# Fitting a helical minibinder to ribonuclease VapC

A surface that mixes nonpolar side chains, charged groups and exposed backbone poses a chemical problem: a binder must cover the oily parts while giving new partners to any polar groups it takes from water. The site considered here, formed mainly by helices and loops of an actinomycete ribonuclease VapC, was such a surface.

Target sequence: MIVLDPSVALAALTGHTRARHAIVDRRLLAPAHIDVELTHALRGLTLGGHIGPTDAHRILDIWRSLAIDRLPLQPLLPRIWELRDNLTGYDAAFVAAAEAHGVPLVTADKKLAAATGPRCAIHLIPS

Starting binder, 65 residues: MTKAEKIQAINNAIDESKAELEEELRQLKERGEDDPDSVRAARQEYRKIIFKLLDLKDEVEAEPN

The two are predicted to dock like this:
């Protein structure tokens, strides 16, 4: 069982076989705001001309159907607040979720993987 | 088949896999067999299929013209 962040989710959906292999057979957890963060990232890729709008919509349809357990944010707020000097609230939520469940956080974000403050294992997927 | 035709066939297979999952989930619910573990198992099999199709799509995208 692992927590995944938007960077790994996006990598798995947009052409990174290594990210797919890392998560395909795992039970996946994420705080519920991952859905908005993924959608916003796809918007950026579409505006930048990196993917077409039809492909972006297909990626969202896939994402909506994957087996991912969404976690409520309210219980995580005290720990998100404690991490405020090291991480954005958006990133801290993934760390807090992994800590609360005693599981690794899997990320493709080098800055998140290098952050001080987290008390969970963080596994970096190379790009 | 052209590269474009291969991509379209893969995209069609992706869309069909979604329709098959939705039908399976509907049948589970209709039979009262839609407990969380059964729904998760169906979606996990869907994820395996989709990730194989996405791997194939990436290979085709990387082909020379």
């Amino acid at each position: 069982m692992i927590v995944l962040d938007p960077s790994v989710a996006l990598a798995a959906l947009t052409g990174h076989t290594r990210a797919r292999h890392a998560i395909v057979d795992r039970r996946l957890l994420a705080p519920a705001h991952i859905d908005v963060e993924l959608t916003h990232a796809l918007r950026g890729l579409t505006l930048g001309g990196h993917i077409g709008p039809t492909d972006a919509h297909r990626i969202l349809d896939i994402w909506r159907s994957l087996a991912i357990d969404r976690l409520p944010l309210q219980p995580l707020l005290p720990r998100i607040w404690e991490l405020r000097d090291n991480l954005t609230g958006y990133d801290a939520a993934f760390v807090a979720a992994a800590e609360a469940h005693g599981v690794p956080l899997v990320t493709a974000d080098k800055k998140l993987a290098a952050a001080t403050g987290p008390r969970c294992a963080i596994h970096l997927i190379p790009s | 088949m052209t590269k474009a035709e291969k991509i379209q066939a893969i995209n069609n297979a992706i869309d069909e896999s979604k329709a098959e999952l939705e039908e399976e989930l509907r049948q589970l619910k209709e039979r009262g067999e839609d407990d969380p573990d059964s729904v998760r198992a169906a979606r996990q099999e869907y994820r395996k299929i989709i990730f194989k199709l996405l791997d194939l799509k990436d290979e085709v995208e990387a082909e020379p013209n």

All structures and outcomes below were computed, and none was measured. Each mutant was made from the parent, the best design at that point, and replaced it only if predicted to bind better.

## The second helix and the target loops

Tyr46Ile replaced a binder ring that lay against target Ser65 and Leu66. The takeaway was that predicted binding deteriorated. Isoleucine found no lasting contact with the target, probably because its shorter, branched side chain could not span the gap.

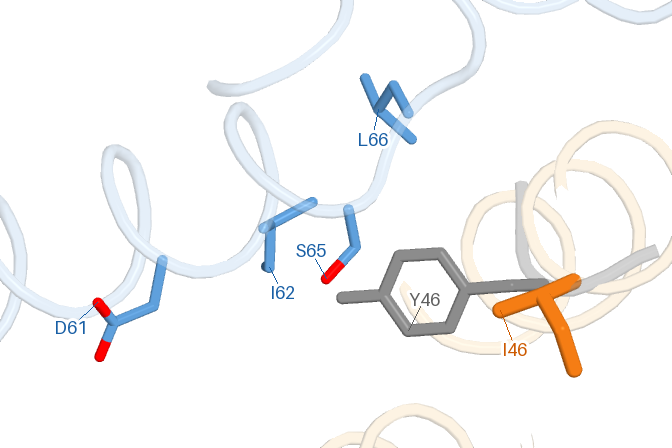
Tyr46Ile near target Ser65 and Leu66, with the old side chain gray, the new one orange and target residues blue. Dashes in these pictures mark polar contacts in a single prediction; the text counts only contacts that most of the models share.

Arg47Lys changed a residue that hydrogen-bonded to the backbone of target Val24, Arg26 and Ala67 and touched Leu28 and Leu66. Binding was predicted to improve relative to the parent, and this mutant took its place. Lysine bonded to the backbone of target Ile23, Val24 and Arg26 while resting against Val24 and Leu66. Its compact ammonium group may have suited this cluster of carbonyl oxygens better than the broad, flat guanidinium of arginine.

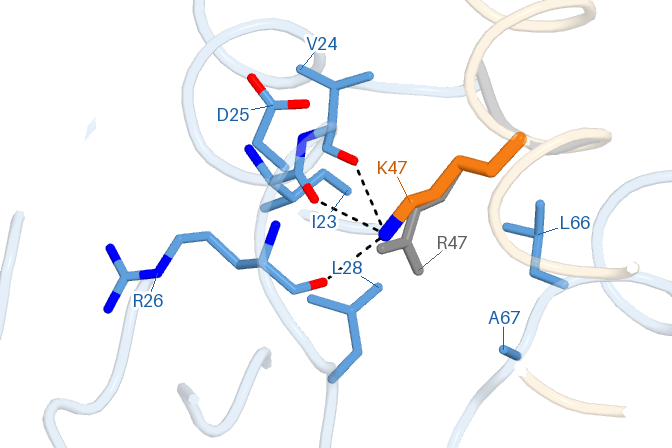
Arg47Lys among target Ile23, Val24, Arg26, Leu28, Leu66 and Ala67.

## Across both binder helices

Asp15Trp + Leu21Gln + Tyr46Phe + Phe51Glu altered, respectively, a salt bridge to target Arg58, a marginal contact with Ser65, the ring beside Ser65 and Leu66, and a ring covering Arg20, Ile23 and Val24. With these changes present, the binder's hold was expected to loosen greatly. The mutant could not be placed reliably on the target. A carboxylate facing the nonpolar Ile23 and Val24 was a plausible cause, although Phe51Glu was not tested alone.

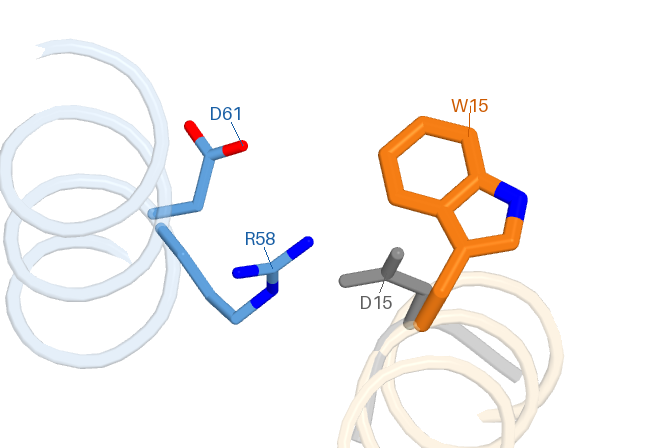
Asp15Trp near target Arg58 and Asp61, with the mutant laid onto the parent's pose.

In Asn11Glu + Lys18Glu + Phe51Val + Asp55Glu, the first two original residues had met target Arg58 and Asp61. Binder Phe51 had covered its nonpolar patch, and binder Asp55 had bonded to target Thr17 and Arg20. The computed effect was a much looser hold. Glu11 formed a salt bridge with target Arg58, but Glu18 faced the like charge of Asp61, Val51 no longer reached Ile23, and Glu55 exchanged its partners for His21. Repulsion and poorer packing may both have contributed.

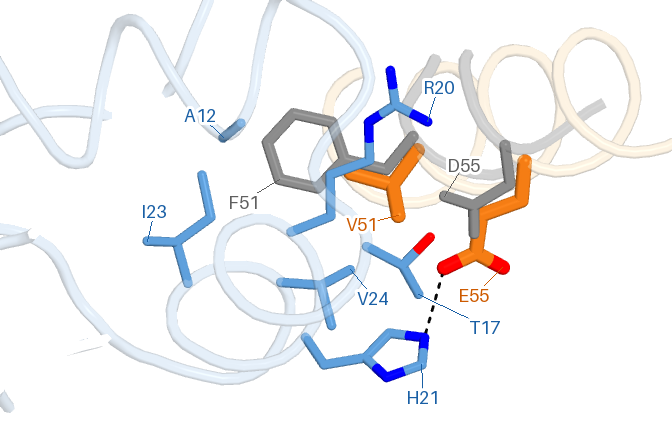
Phe51Val and Asp55Glu beside target Thr17, Arg20, His21, Ile23 and Val24.

Lys48Arg lengthened a side chain that only grazed target Val24 and Asp25. The takeaway was that predicted binding held steady, so lysine stayed. Arginine gained a salt bridge to target Asp25, but ion pairs at an interface's edge often barely repay the cost of shedding water.

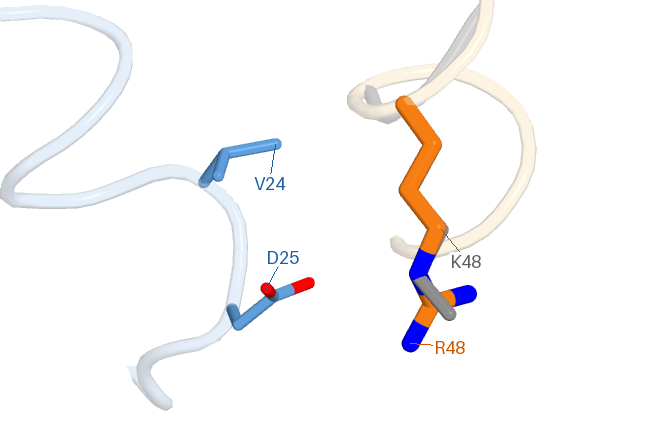
Lys48Arg beside target Val24 and Asp25.

Ile14Trp enlarged a residue nestled against target Arg58 and Ile62. Modelled binding weakened relative to the parent. Tryptophan kept only the Arg58 contact, and binder Asp55 lost its hydrogen bond to target Thr17. The bulky indole probably fitted this space less well than isoleucine.

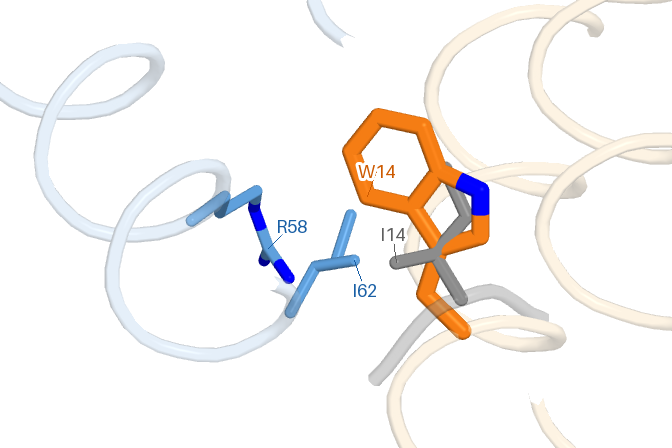
Ile14Trp beside target Arg58 and Ile62.

Asn11Phe + Asp15His + Lys18Val + Leu54Phe changed first-helix contacts with target Arg58 and Asp61, along with a leucine lying on target Leu13 and Arg20. Provided all four were present, the hold was predicted to loosen sharply. His15 lost the salt bridge, and Val18 gave up the backbone bond to target Asp61, touching Ser65 instead. Phe54 additionally reached target Ile62. Lost polar bonds or crowding by the new rings could have been responsible.

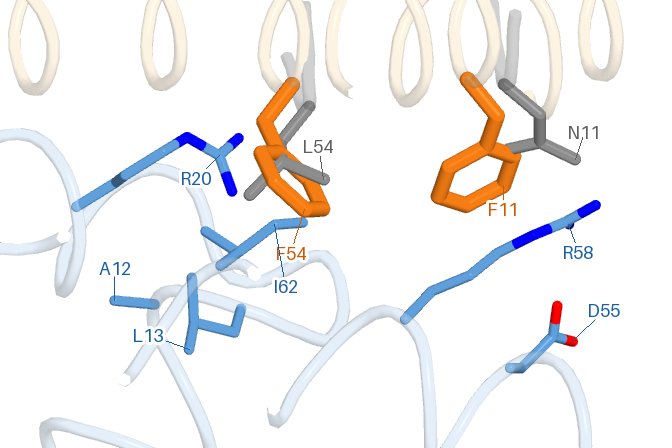
Leu54Phe and Asn11Phe with target Leu13, Arg20, Asp55, Arg58 and Ile62.

Gln44Leu + Tyr46Glu + Lys47Arg + Leu54Phe replaced residues that touched, in order, target Ala67, Ser65 and Leu66, the backbone around Val24, and Leu13 and Arg20. The predicted effect was a far looser hold. Glu46 made no persistent contact and Leu44 only brushed target Ala67, although Arg47 still bonded to the target backbone. Removing the ring at position 46 and having arginine at 47 had each been unfavorable separately, so both probably mattered.

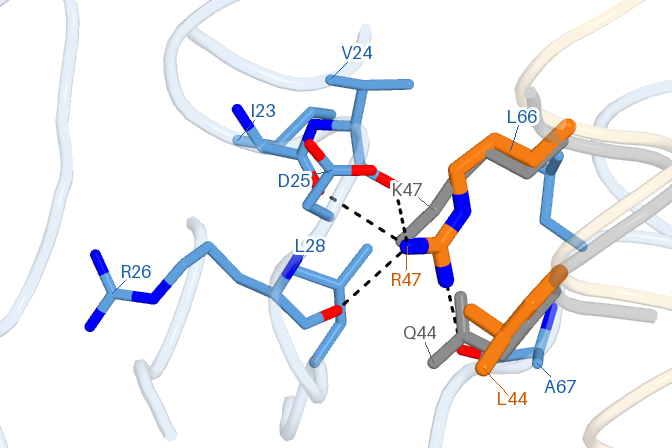
Lys47Arg and Gln44Leu near target Ile23, Val24, Arg26 and Ala67.

Lys18Arg + Arg43Met + Lys47Gly + Phe51His changed the side chains that bonded to the target backbone at Asp61, at Ser65 and around Val24, plus the ring over target Ile23. The takeaway was a severe deterioration in predicted binding. No dependable binding arrangement emerged. Methionine and glycine lack side-chain hydrogen-bond donors, which suggested lost anchoring as one cause.

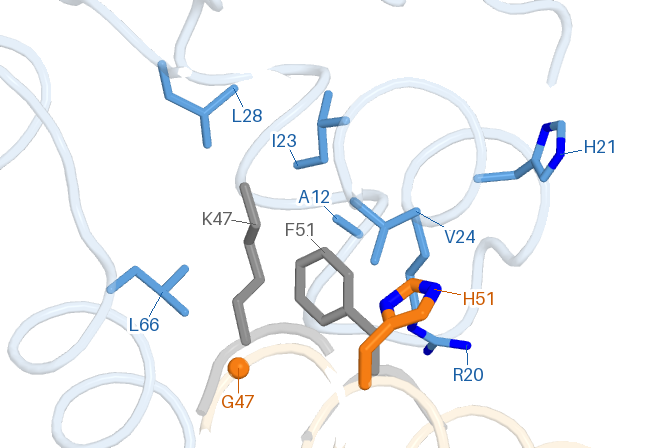
Phe51His and Lys47Gly near target Arg20, Ile23, Val24 and Leu66, with the mutant laid onto the parent's pose.

Ile14Arg + Arg43Glu + Lys47Ala + Asp55Val replaced the isoleucine on target Arg58 and Ile62, the donors to the backbone at Ser65 and around Val24, and the partner of Thr17 and Arg20. Computed binding was greatly weakened relative to the parent. The binder's position was again uncertain. Removing those donors and putting a positive charge near target Arg58 were possible causes that could not be separated.

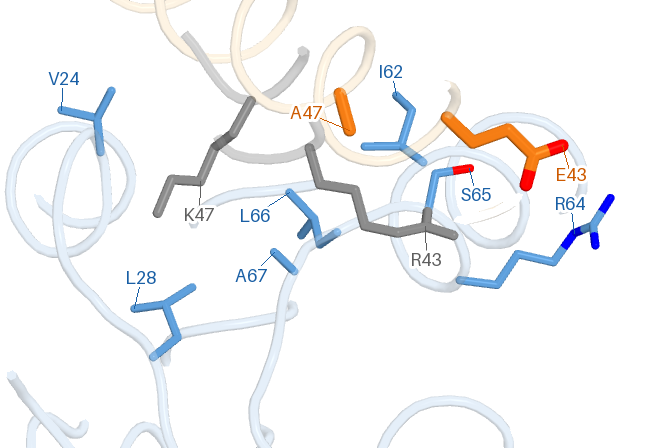
Lys47Ala and Arg43Glu near target Val24, Ser65, Leu66 and Ala67.

## Along the target helix from Asp55 to Ser65

Asn11Trp put a large ring where asparagine had touched target Arg58. With this change present, the hold was expected to stay about the same, and the parent was retained. Tryptophan also lay against target Arg58, but binder Ile14 and Asp15 lost their contacts with that residue, perhaps cancelling any gain.

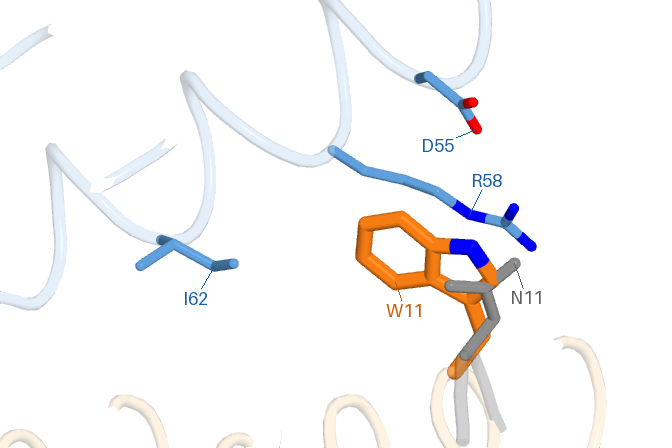
Asn11Trp near target Asp55, Arg58 and Ile62.

Tyr46Phe removed the hydroxyl from the ring beside target Ser65 and Leu66. The modelled hold was neither tighter nor looser, so tyrosine stayed. Phenylalanine preserved the same contacts. Together with Tyr46Ile, this implied that the ring mattered and the hydroxyl was dispensable.

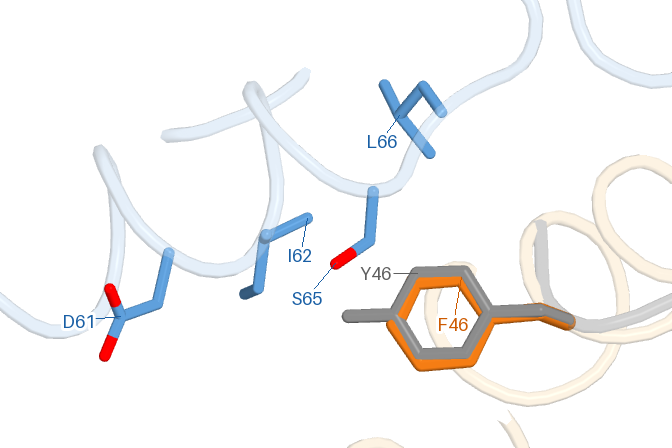
Tyr46Phe near target Ile62, Ser65 and Leu66.

In Asn11Trp + Asp15Glu + Ser17Ala + Ile50Ala, the first two original residues had engaged target Arg58, the serine had no stable target contact, and the isoleucine had touched target Ile62. The takeaway was that predicted binding improved, and this mutant became the parent. Trp11 spread over target Asp55 and Arg58, binder Gln8 hydrogen-bonded to Arg58, and binder Phe51 reached target Leu66. Yet Glu15 sat near the like charge of target Asp61, and Ala50 scarcely met Ile62. The helices may have settled differently, but the contacts did not fully explain the gain, and Asn11Trp alone had been neutral.

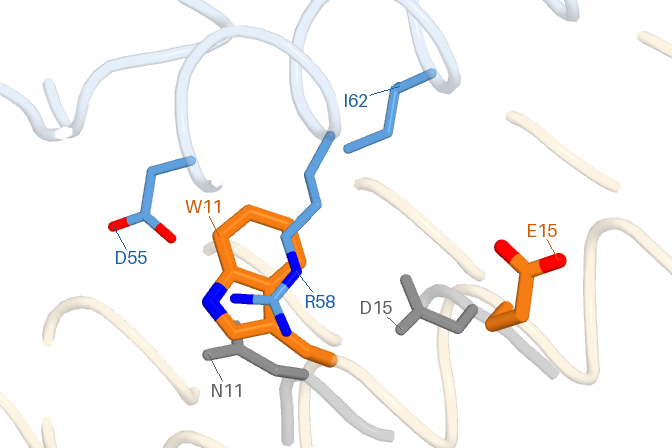
Asn11Trp and Asp15Glu near target Asp55, Arg58 and Ile62.

## The rim and the nonpolar center

Asp58Gln neutralized a binder residue that touched target Gly15 and formed a salt bridge with Arg20. Predicted binding was essentially unchanged relative to the parent, which was kept. Glutamine hydrogen-bonded to target Gly15, Thr17 and Arg20, apparently a fair exchange for the ion pair.

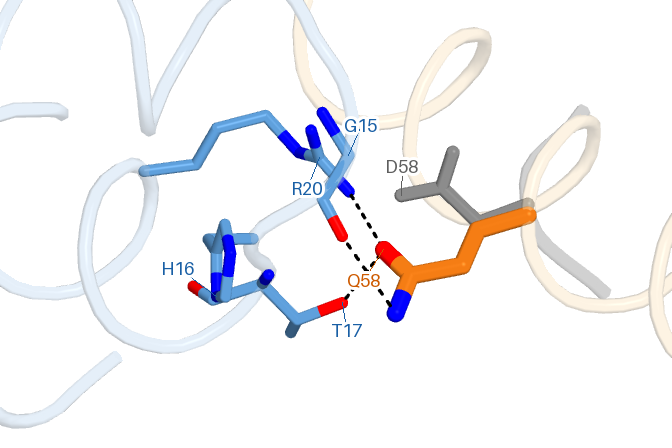
Asp58Gln beside target Gly15, His16, Thr17 and Arg20.

Arg40Tyr + Arg43Ala + Tyr46Phe + Phe51Ala changed an arginine beside target Arg27, both residues along target Ser65, and the ring spanning target Arg20, Ile23, Val24 and Leu66. Provided these changes were present, the hold was predicted to loosen. Tyr40 reached target Ala67, but Ala43 lost the backbone bond to Ser65, and Ala51 lost Ile23 and Leu66. The two truncations seemed the likeliest causes, though neither was isolated.

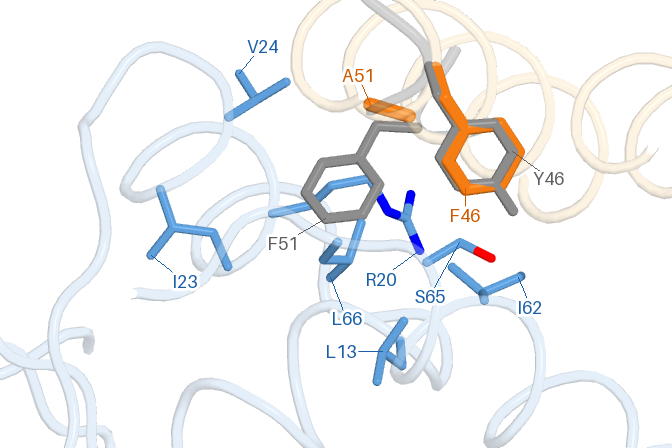
Phe51Ala and Tyr46Phe with target Arg20, Ile23, Val24, Ser65 and Leu66.

Arg40Ile removed a positive charge that lay against target Arg27. The computed effect was neither a tighter nor a looser hold, and arginine stayed. Isoleucine still touched target Arg27, while binder Gln8 lost its bond to target Arg58. The pairing of like charges had perhaps cost little.

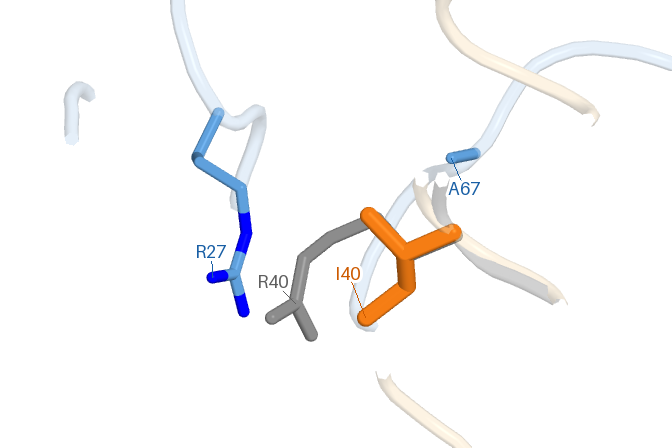
Arg40Ile near target Arg27 and Ala67.

Gln8Asp + Ile14Trp + Tyr46His + Lys48Gln altered a hydrogen bond to target Arg58, packing against Ile62, the ring on Ser65 and Leu66, and a glancing contact with Val24 and Asp25. The takeaway was that predicted binding deteriorated. His46 and Gln48 gained hydrogen bonds to target Ser65 and Asp25, respectively, but His46 left Leu66 and Asp8 left Arg58. Trp14, here against target Asp61 and Ile62, had been unfavorable alone and may have added to these losses.

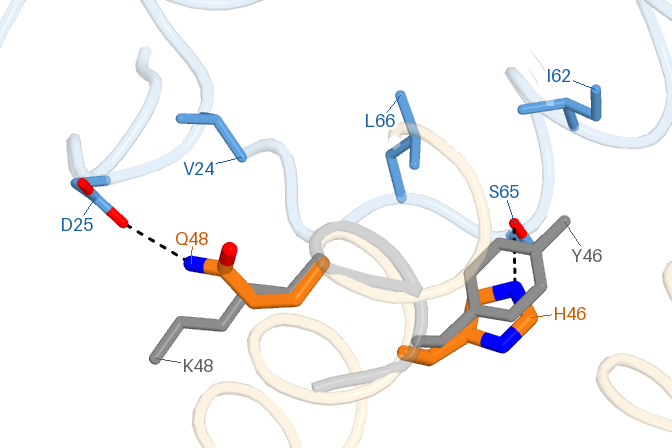
Tyr46His and Lys48Gln near target Val24, Asp25, Ser65 and Leu66.

## The whole interface

The best design overall carried Asn11Trp + Asp15Glu + Ser17Ala + Arg47Lys + Ile50Ala. It was predicted to bind better than the starting design, and its interface was modelled with confidence.

Final sequence: MTKAEKIQAIWNAIEEAKAELEEELRQLKERGEDDPDSVRAARQEYKKIAFKLLDLKDEVEAEPN

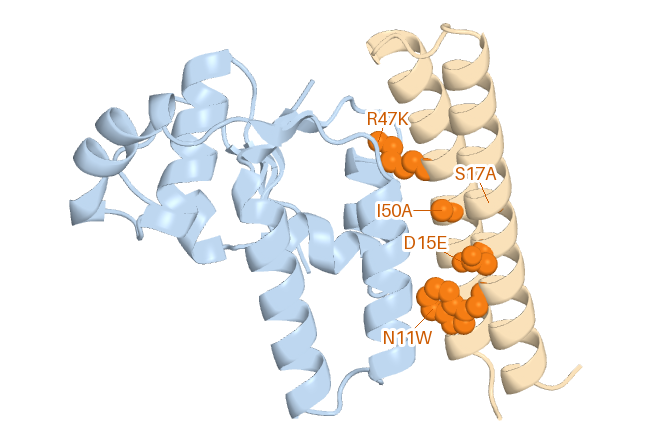
The final complex, with the target pale blue, the binder pale orange and side chains that differ from the start as orange spheres.

The predictions favored a binder that combined hydrogen bonds to the target backbone with well-sized nonpolar side chains. The clearest preferences were lysine at binder position 47 for the backbone around target Val24, tyrosine or phenylalanine at 46 for target Ser65 and Leu66, and isoleucine over tryptophan at 14 for target Ile62.

Evidence from combined changes also favored keeping binder Phe51 and Leu54 on the nonpolar surface, Arg43 at the backbone of target Ser65, Lys18 near target Asp61, and binder Asp55 near target Arg20. Binder Trp11 was favored only in company with Glu15, Ala17 and Ala50.

The changes tried singly at binder positions 40, 48 and 58 made little predicted difference, even when they added polar bonds. The predictions argued against stripping out the donors at 43 and 47, shrinking or charging the rings at 46 and 51, and adding bulk at 14.